The starting design is a 63-residue minibinder that lays its third helix across the strands of its target, a C-type lectin domain-containing protein from Burkholderiaceae.

Starting design: QSYREKMIEILKAVLKDPDLSPKAREIIEKRLEIVRKYPDMSDGTLVEKANKIIVRYLRKQEQ

Target: MRVLMAWVLSMSVGSMSSVALASDQIFTGTFEGTGRACSGALHVRAKTIEWESAYSVCKATHYEILEKTLDRDRERVVFHLKQRGNRCRYSVIEVEHASGYTWNVSGYQSLEGFQKRDLPEWGNSPLPERQVLSCLMTKTD

Along that helix, binder V55 rests on target E96, A98 and N104, while binder K52 and R59 form salt bridges with target E94 and E75, respectively. The preceding loop touches target G123, N124 and Q131. However believable they seem, all structures and outcomes here are computed, not measured.

## Design 1

Problem: What do I34R in helix 2 and V55H in helix 3 do?

Solution: They bring a large predicted loss. Binder I34 has no steady contact, whereas V55 lies against the target's strands, where a bulkier, polar histidine may fit badly. The variant cannot be placed reliably, so this remains a guess.

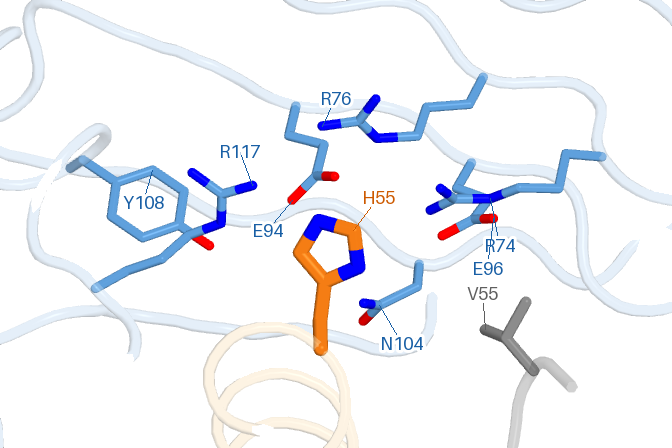
V55H overlaid on the earlier pose near target E94, E96 and N104, with the old side chain gray, the new one orange and target residues blue. Only one of the repeated predictions is pictured each time, with dashes for its possible hydrogen bonds; the text goes by what most predictions agree on, which may be fewer bonds.

## Design 2

Problem: How does the binder fare with G44Q, E48G and V55L?

Solution: The predicted loss is large, and no dependable pose emerges. Glycine removes the side chain that hydrogen-bonds to target Y108 and may loosen helix 3. Glutamine could crowd target V132, and leucine target A98, but these effects cannot be separated.

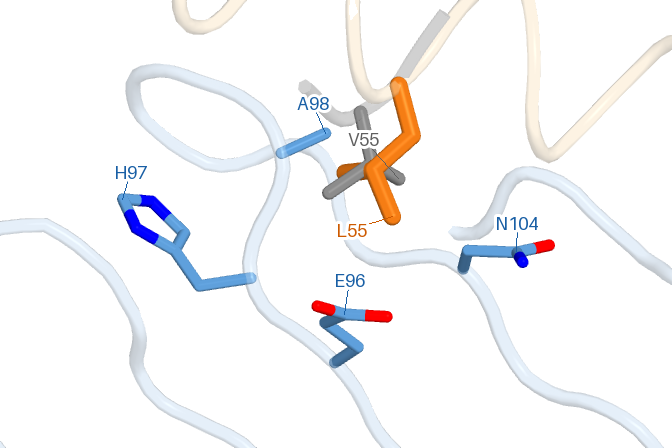
V55L beside target E96, A98 and N104.

## Design 3

Problem: What follows from R31H in helix 2 and D43E in the loop?

Solution: A predicted gain follows, and both changes enter the working design. Neither position holds a steady contact before or after, so the cause is unclear. Elsewhere, binder I34 and Y38 meet target P120 and E121, while binder T45 leaves target G123.

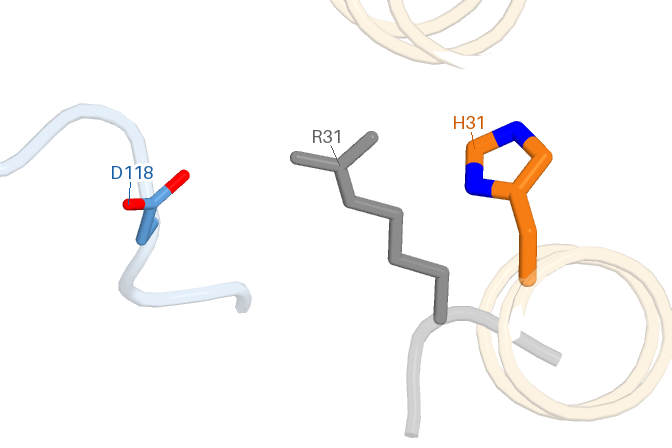
R31H with target D118.

## Design 4

Problem: What happens with S42Q in the loop, plus V55M and R59K in helix 3?

Solution: The predicted gain is large, and all three carry forward. Where serine only grazes the target, Q42 hydrogen-bonds to the backbone of target T34, R36, A37 and C38, and pairs its own backbone with target S134. The binder shifts, bringing its Y3 onto target T34 and G35.

Binder M55 loses valine's contact with target N104, and K59 trades a salt bridge with target E75 for one with E96. The newly anchored loop plausibly helps, though no change is tested alone.

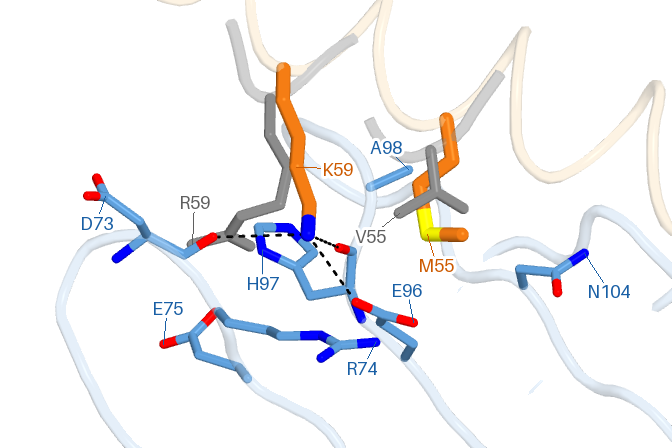
R59K and V55M among target D73, E75, E96 and A98.

## Design 5

Problem: Suppose K6R in helix 1 accompanies the reversals M55V and K59R. What then?

Solution: Predicted binding is about level, so the working design stays. Binder V55 regains target N104, R59 recovers its bridge to target E75, and R6 just brushes target T34. Methionine and lysine therefore seem inessential to the previous gain.

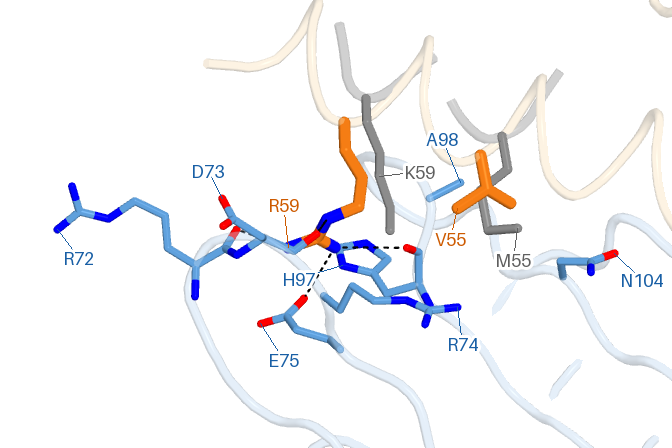
K59R and M55V with target D73, E75, A98 and N104.

## Design 6

Problem: Where do Q42S, E48R and K59R take the working design?

Solution: They take it to a large predicted loss. Binder R48 finds a salt bridge with target D118, and R59 keeps one with target E96. However, S42 gives up glutamine's bonds and moves to target G123, R130 and Q131 as the pose shifts. Losing the loop's anchor may outweigh the added bridge.

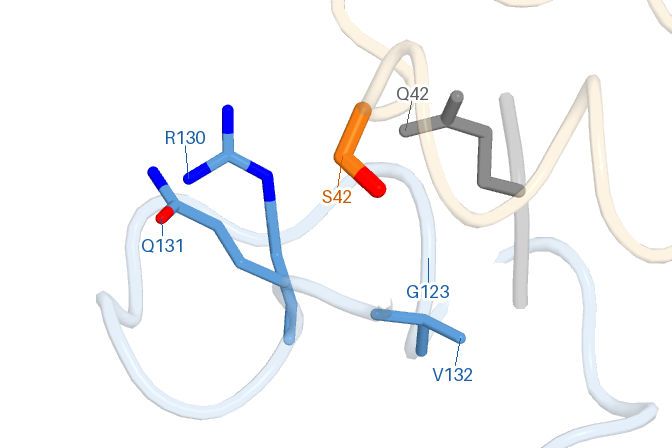
Q42S near target G123, R130 and Q131, with the old binder overlaid on the new pose.

## Design 7

Problem: What if Q42S is paired with M55V?

Solution: A large loss is predicted. The binder shifts, its S42 bonding to target Q131 instead of S134 and its Y3 leaving target T34 and G35. Since valine is tolerated in design 5, suspicion falls on serine in this setting.

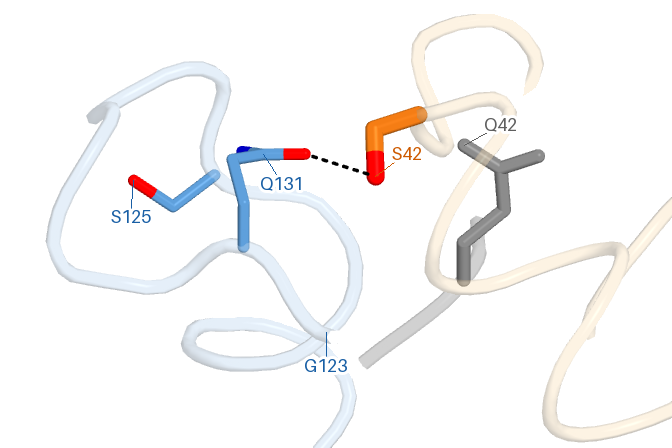
Q42S near target G123, S125 and Q131, with the old binder overlaid on the new pose.

## Design 8

Problem: How do M7E in helix 1 and the loop changes Q42Y and E43Y play out?

Solution: Together they give a large predicted loss. Binder E7 gains a bridge to target R36, but Y42 lacks glutamine's bonds to the target loop, and Y43 abandons target R89, Y90 and L133. Two aromatic rings may be too bulky here, as binder G44 also loses its backbone bond to target V132.

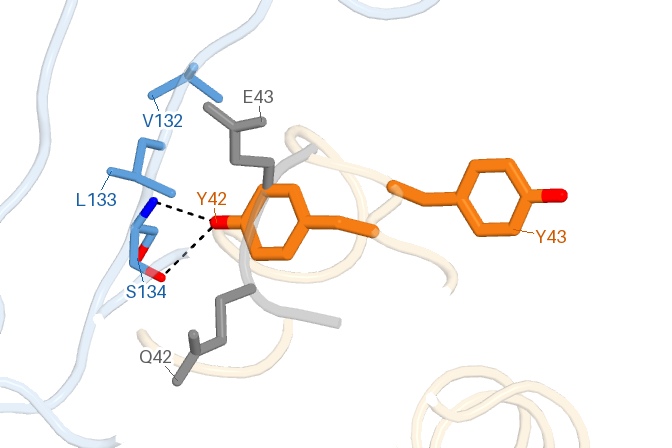
Q42Y and E43Y by target V132, L133 and S134, with the old binder overlaid on the new pose.

## Design 9

Problem: What comes of E48R, M55V and K59R, all in helix 3?

Solution: The result is a predicted gain, and this becomes the working design. Binder E48 sits near the like charge of target E94, whereas R48 bridges to target D118 and lies against Y108, R117 and V132. Binder V55 and R59 recover target N104 and E75. Those two reversals bring no clear change alongside K6R in design 5, so the charge switch is the likeliest contributor.

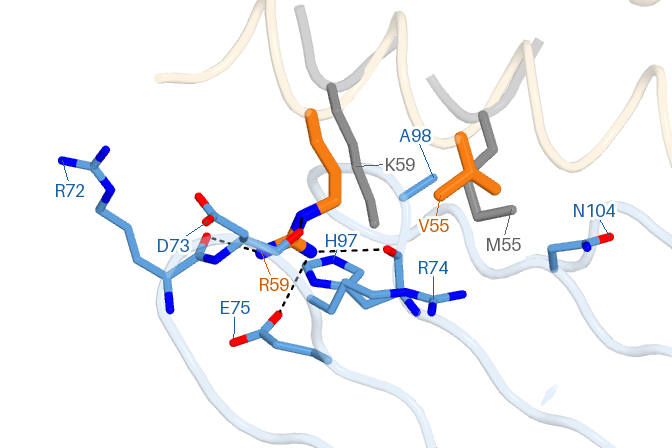
K59R and M55V facing target D73, E75, H97 and N104.

## Design 10

Problem: What should we expect from Y3W, K52F and E62A?

Solution: The prediction is a large loss, with no trustworthy pose. Binder K52 bridges target E94 and E96, which phenylalanine cannot do. That may matter, but the changes also alter residues touching target G35 and S99.

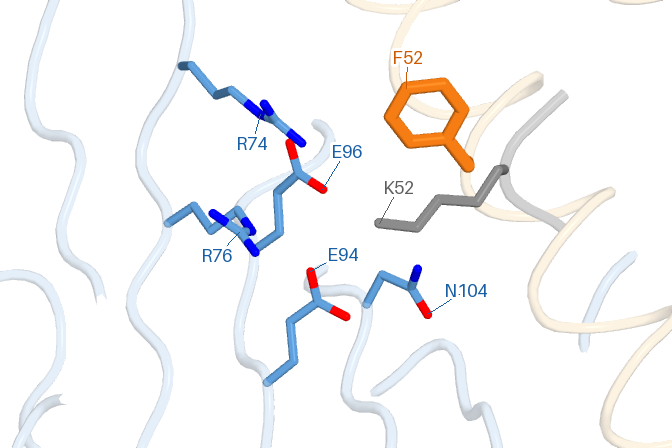
K52F amid target R74, R76, E94 and E96.

## Design 11

Problem: And what of Y3L, K52H and V55H?

Solution: This set suffers a large predicted loss and cannot be placed with confidence. Histidine is shorter than lysine and mostly neutral, so it probably serves target E94 and E96 poorly. The replacements for binder Y3 and V55 may also disturb packing on target G35 and A98.

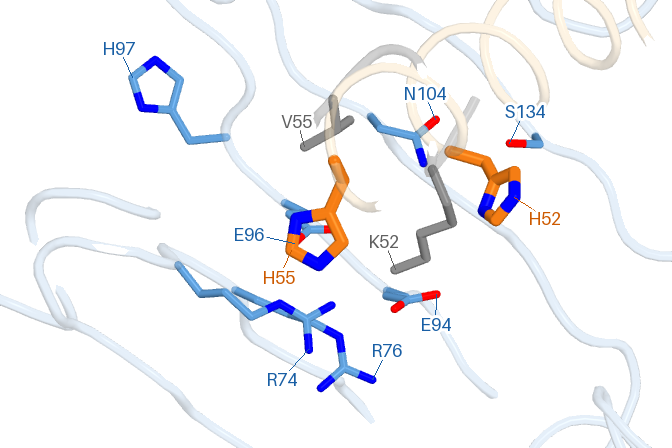
K52H and V55H overlaid on the earlier pose near target E94, E96 and N104.

## Design 12

Problem: Which way do Q42G, V47T and V55T move the prediction?

Solution: They move it to a loss. Binder G42 keeps the backbone bond to target S134 but has no side chain to reach the loop around target R36. Binder T47 settles against target S134, while the more polar T55 loses target N104. Either missing contact could contribute.

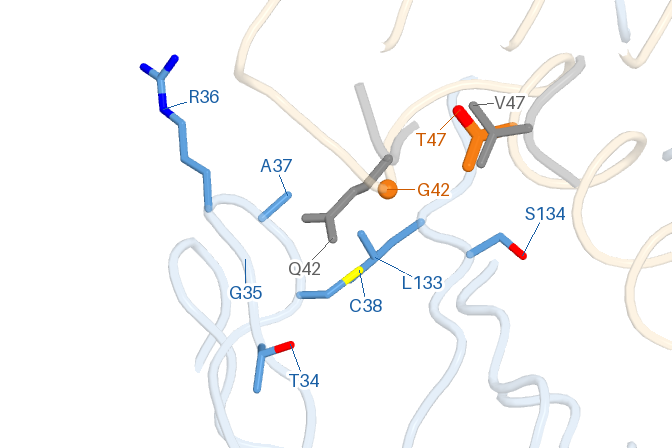
Q42G and V47T with target T34, R36, C38 and S134.

## Design 13

Problem: What is the effect of D40V, T45I and R59S?

Solution: Little change is predicted, and none is kept. Binder V40 and I45 still touch target R36 and G123, but without their polar bonds. Binder S59 gives up arginine's bridge to target E75 and its bonds to the target backbone. The contacts do not explain this tolerance.

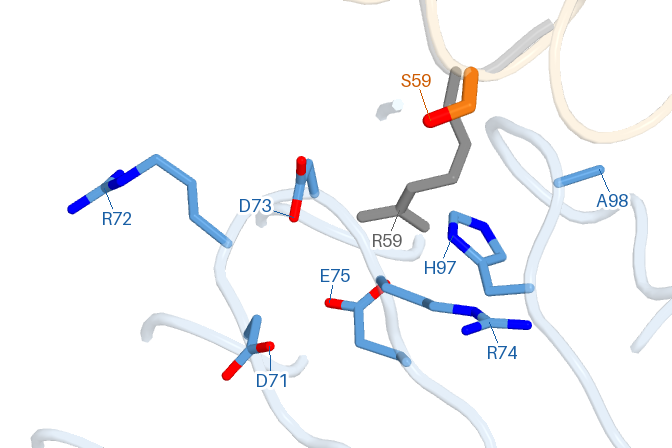
R59S opposite target D73, E75, H97 and A98.

## Design 14

Problem: How does the working design respond to Y3V, Q42T and V47I?

Solution: It shows a large predicted loss. Binder V3 loses target G35, T42 leaves target S134 for R130, and I47, like valine, only skims target S134. The shifted pose resembles design 6, again suggesting that loop placement matters.

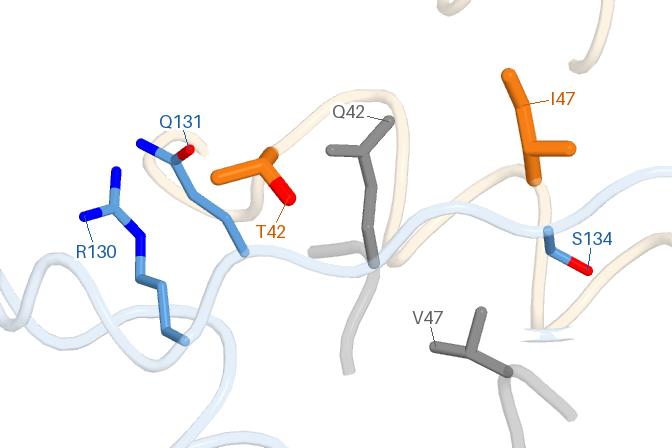
Q42T and V47I near target R130, Q131 and S134, with the old binder overlaid on the new pose.

## Design 15

Problem: What do K6P, E43K and L58Y bring?

Solution: A large predicted loss results. Binder E43 bridges to target R89, which would tend to repel lysine, and K43 makes no lasting contact. Proline may distort helix 1, whose Y3 and M7 lose contacts, while binder Y58 moves from target A98 to S99. The blame may be shared.

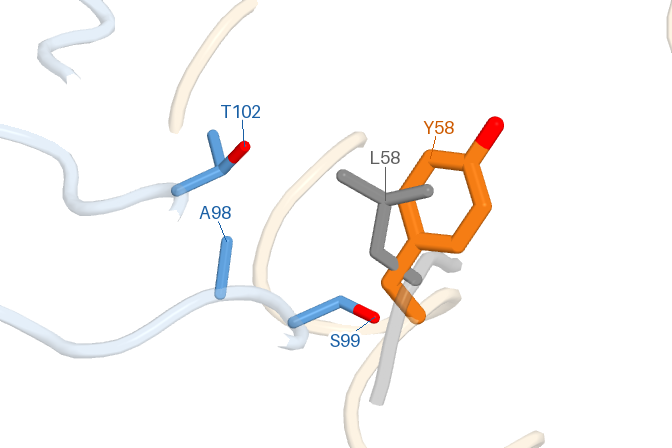
L58Y beside target A98, S99 and T102.

## Design 16

Problem: How do E43A, L58V and E62M compare with the working design?

Solution: They yield a predicted loss. Binder A43 cannot bridge to target R89, and M62 still touches target S99 but drops the hydrogen bond to G100. Binder V58 retains target A98 and adds S99, so the missing polar contacts seem the likelier cause.

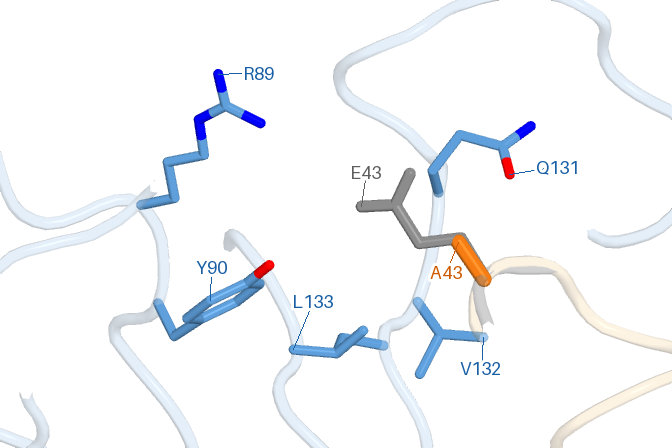
E43A near target R89, Y90 and L133.

## Design 17

Problem: What happens when R4A in helix 1 joins M41F and Q42S in the loop?

Solution: A gain is predicted, and all three are kept. Binder positions 4 and 41 have no steady target contact before or after. Binder S42 loses glutamine's side-chain bonds but, unlike in designs 6 and 7, holds the backbone pairing with target S134. Binder Y3 adds contacts with target C38 and L136. Perhaps the surrounding sequence now supports this pose without glutamine.

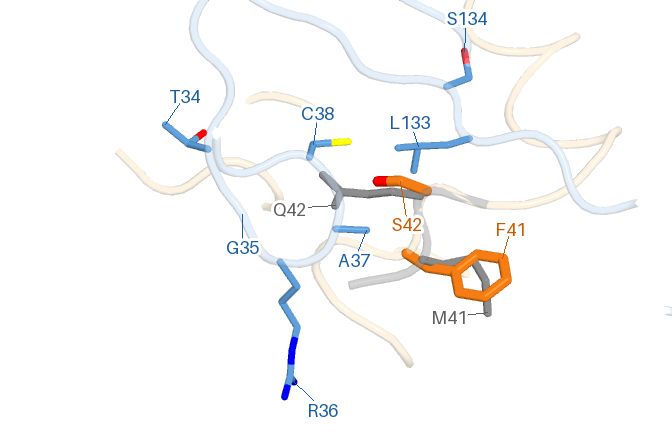
Q42S and M41F with target R36, C38, L133 and S134.

## Design 18

Problem: What do R48T, K52R and R59D do to helix 3's binding?

Solution: The predicted loss is large. Binder T48 loses the bridge to target D118, and R52 takes it up, leaving target E94 and E96. Binder D59 scarcely reaches the target and puts a negative charge near its D73 and E75. Poorer charge matching is a reasonable explanation.

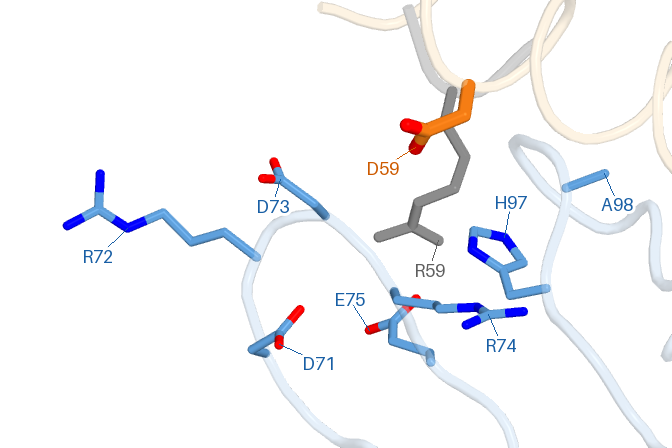
R59D opposite target D73, E75 and A98.

## What the target wants

The best design overall is design 17, a large predicted gain over the start, with a confidently modelled interface. It carries R4A, R31H, M41F, D43E and E48R.

Final design: QSYAEKMIEILKAVLKDPDLSPKAREIIEKHLEIVRKYPDFSEGTLVRKANKIIVRYLRKQEQ

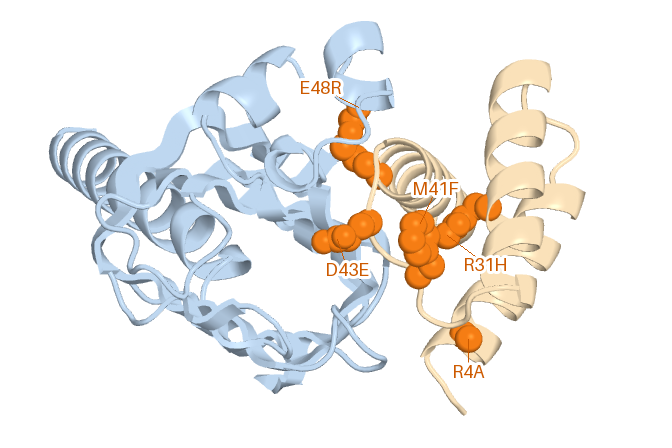
The final complex, with the target pale blue, the binder pale orange and side chains that differ from the start as orange spheres.

The predictions favor a binder loop whose backbone pairs with target S134 and V132 through positions 42 and 44. Glutamine at 42 supports that arrangement, while serine does so in only one setting tried. Nearby, they favor an acidic E43 facing target R89 and a tyrosine at binder position 3 against target G35 and L136.

Along helix 3, they favor positive side chains, R48 for target D118 and K52 for target E94 and E96, and a nonpolar valine or methionine at 55. Binder position 59 accepts arginine, lysine or serine in the combinations tried.

Designs that displace the loop, remove the charge at 43 or 52, or put histidine at 55 or proline in helix 1 all show predicted losses. These are the features to avoid, bearing in mind that each arrives with other changes.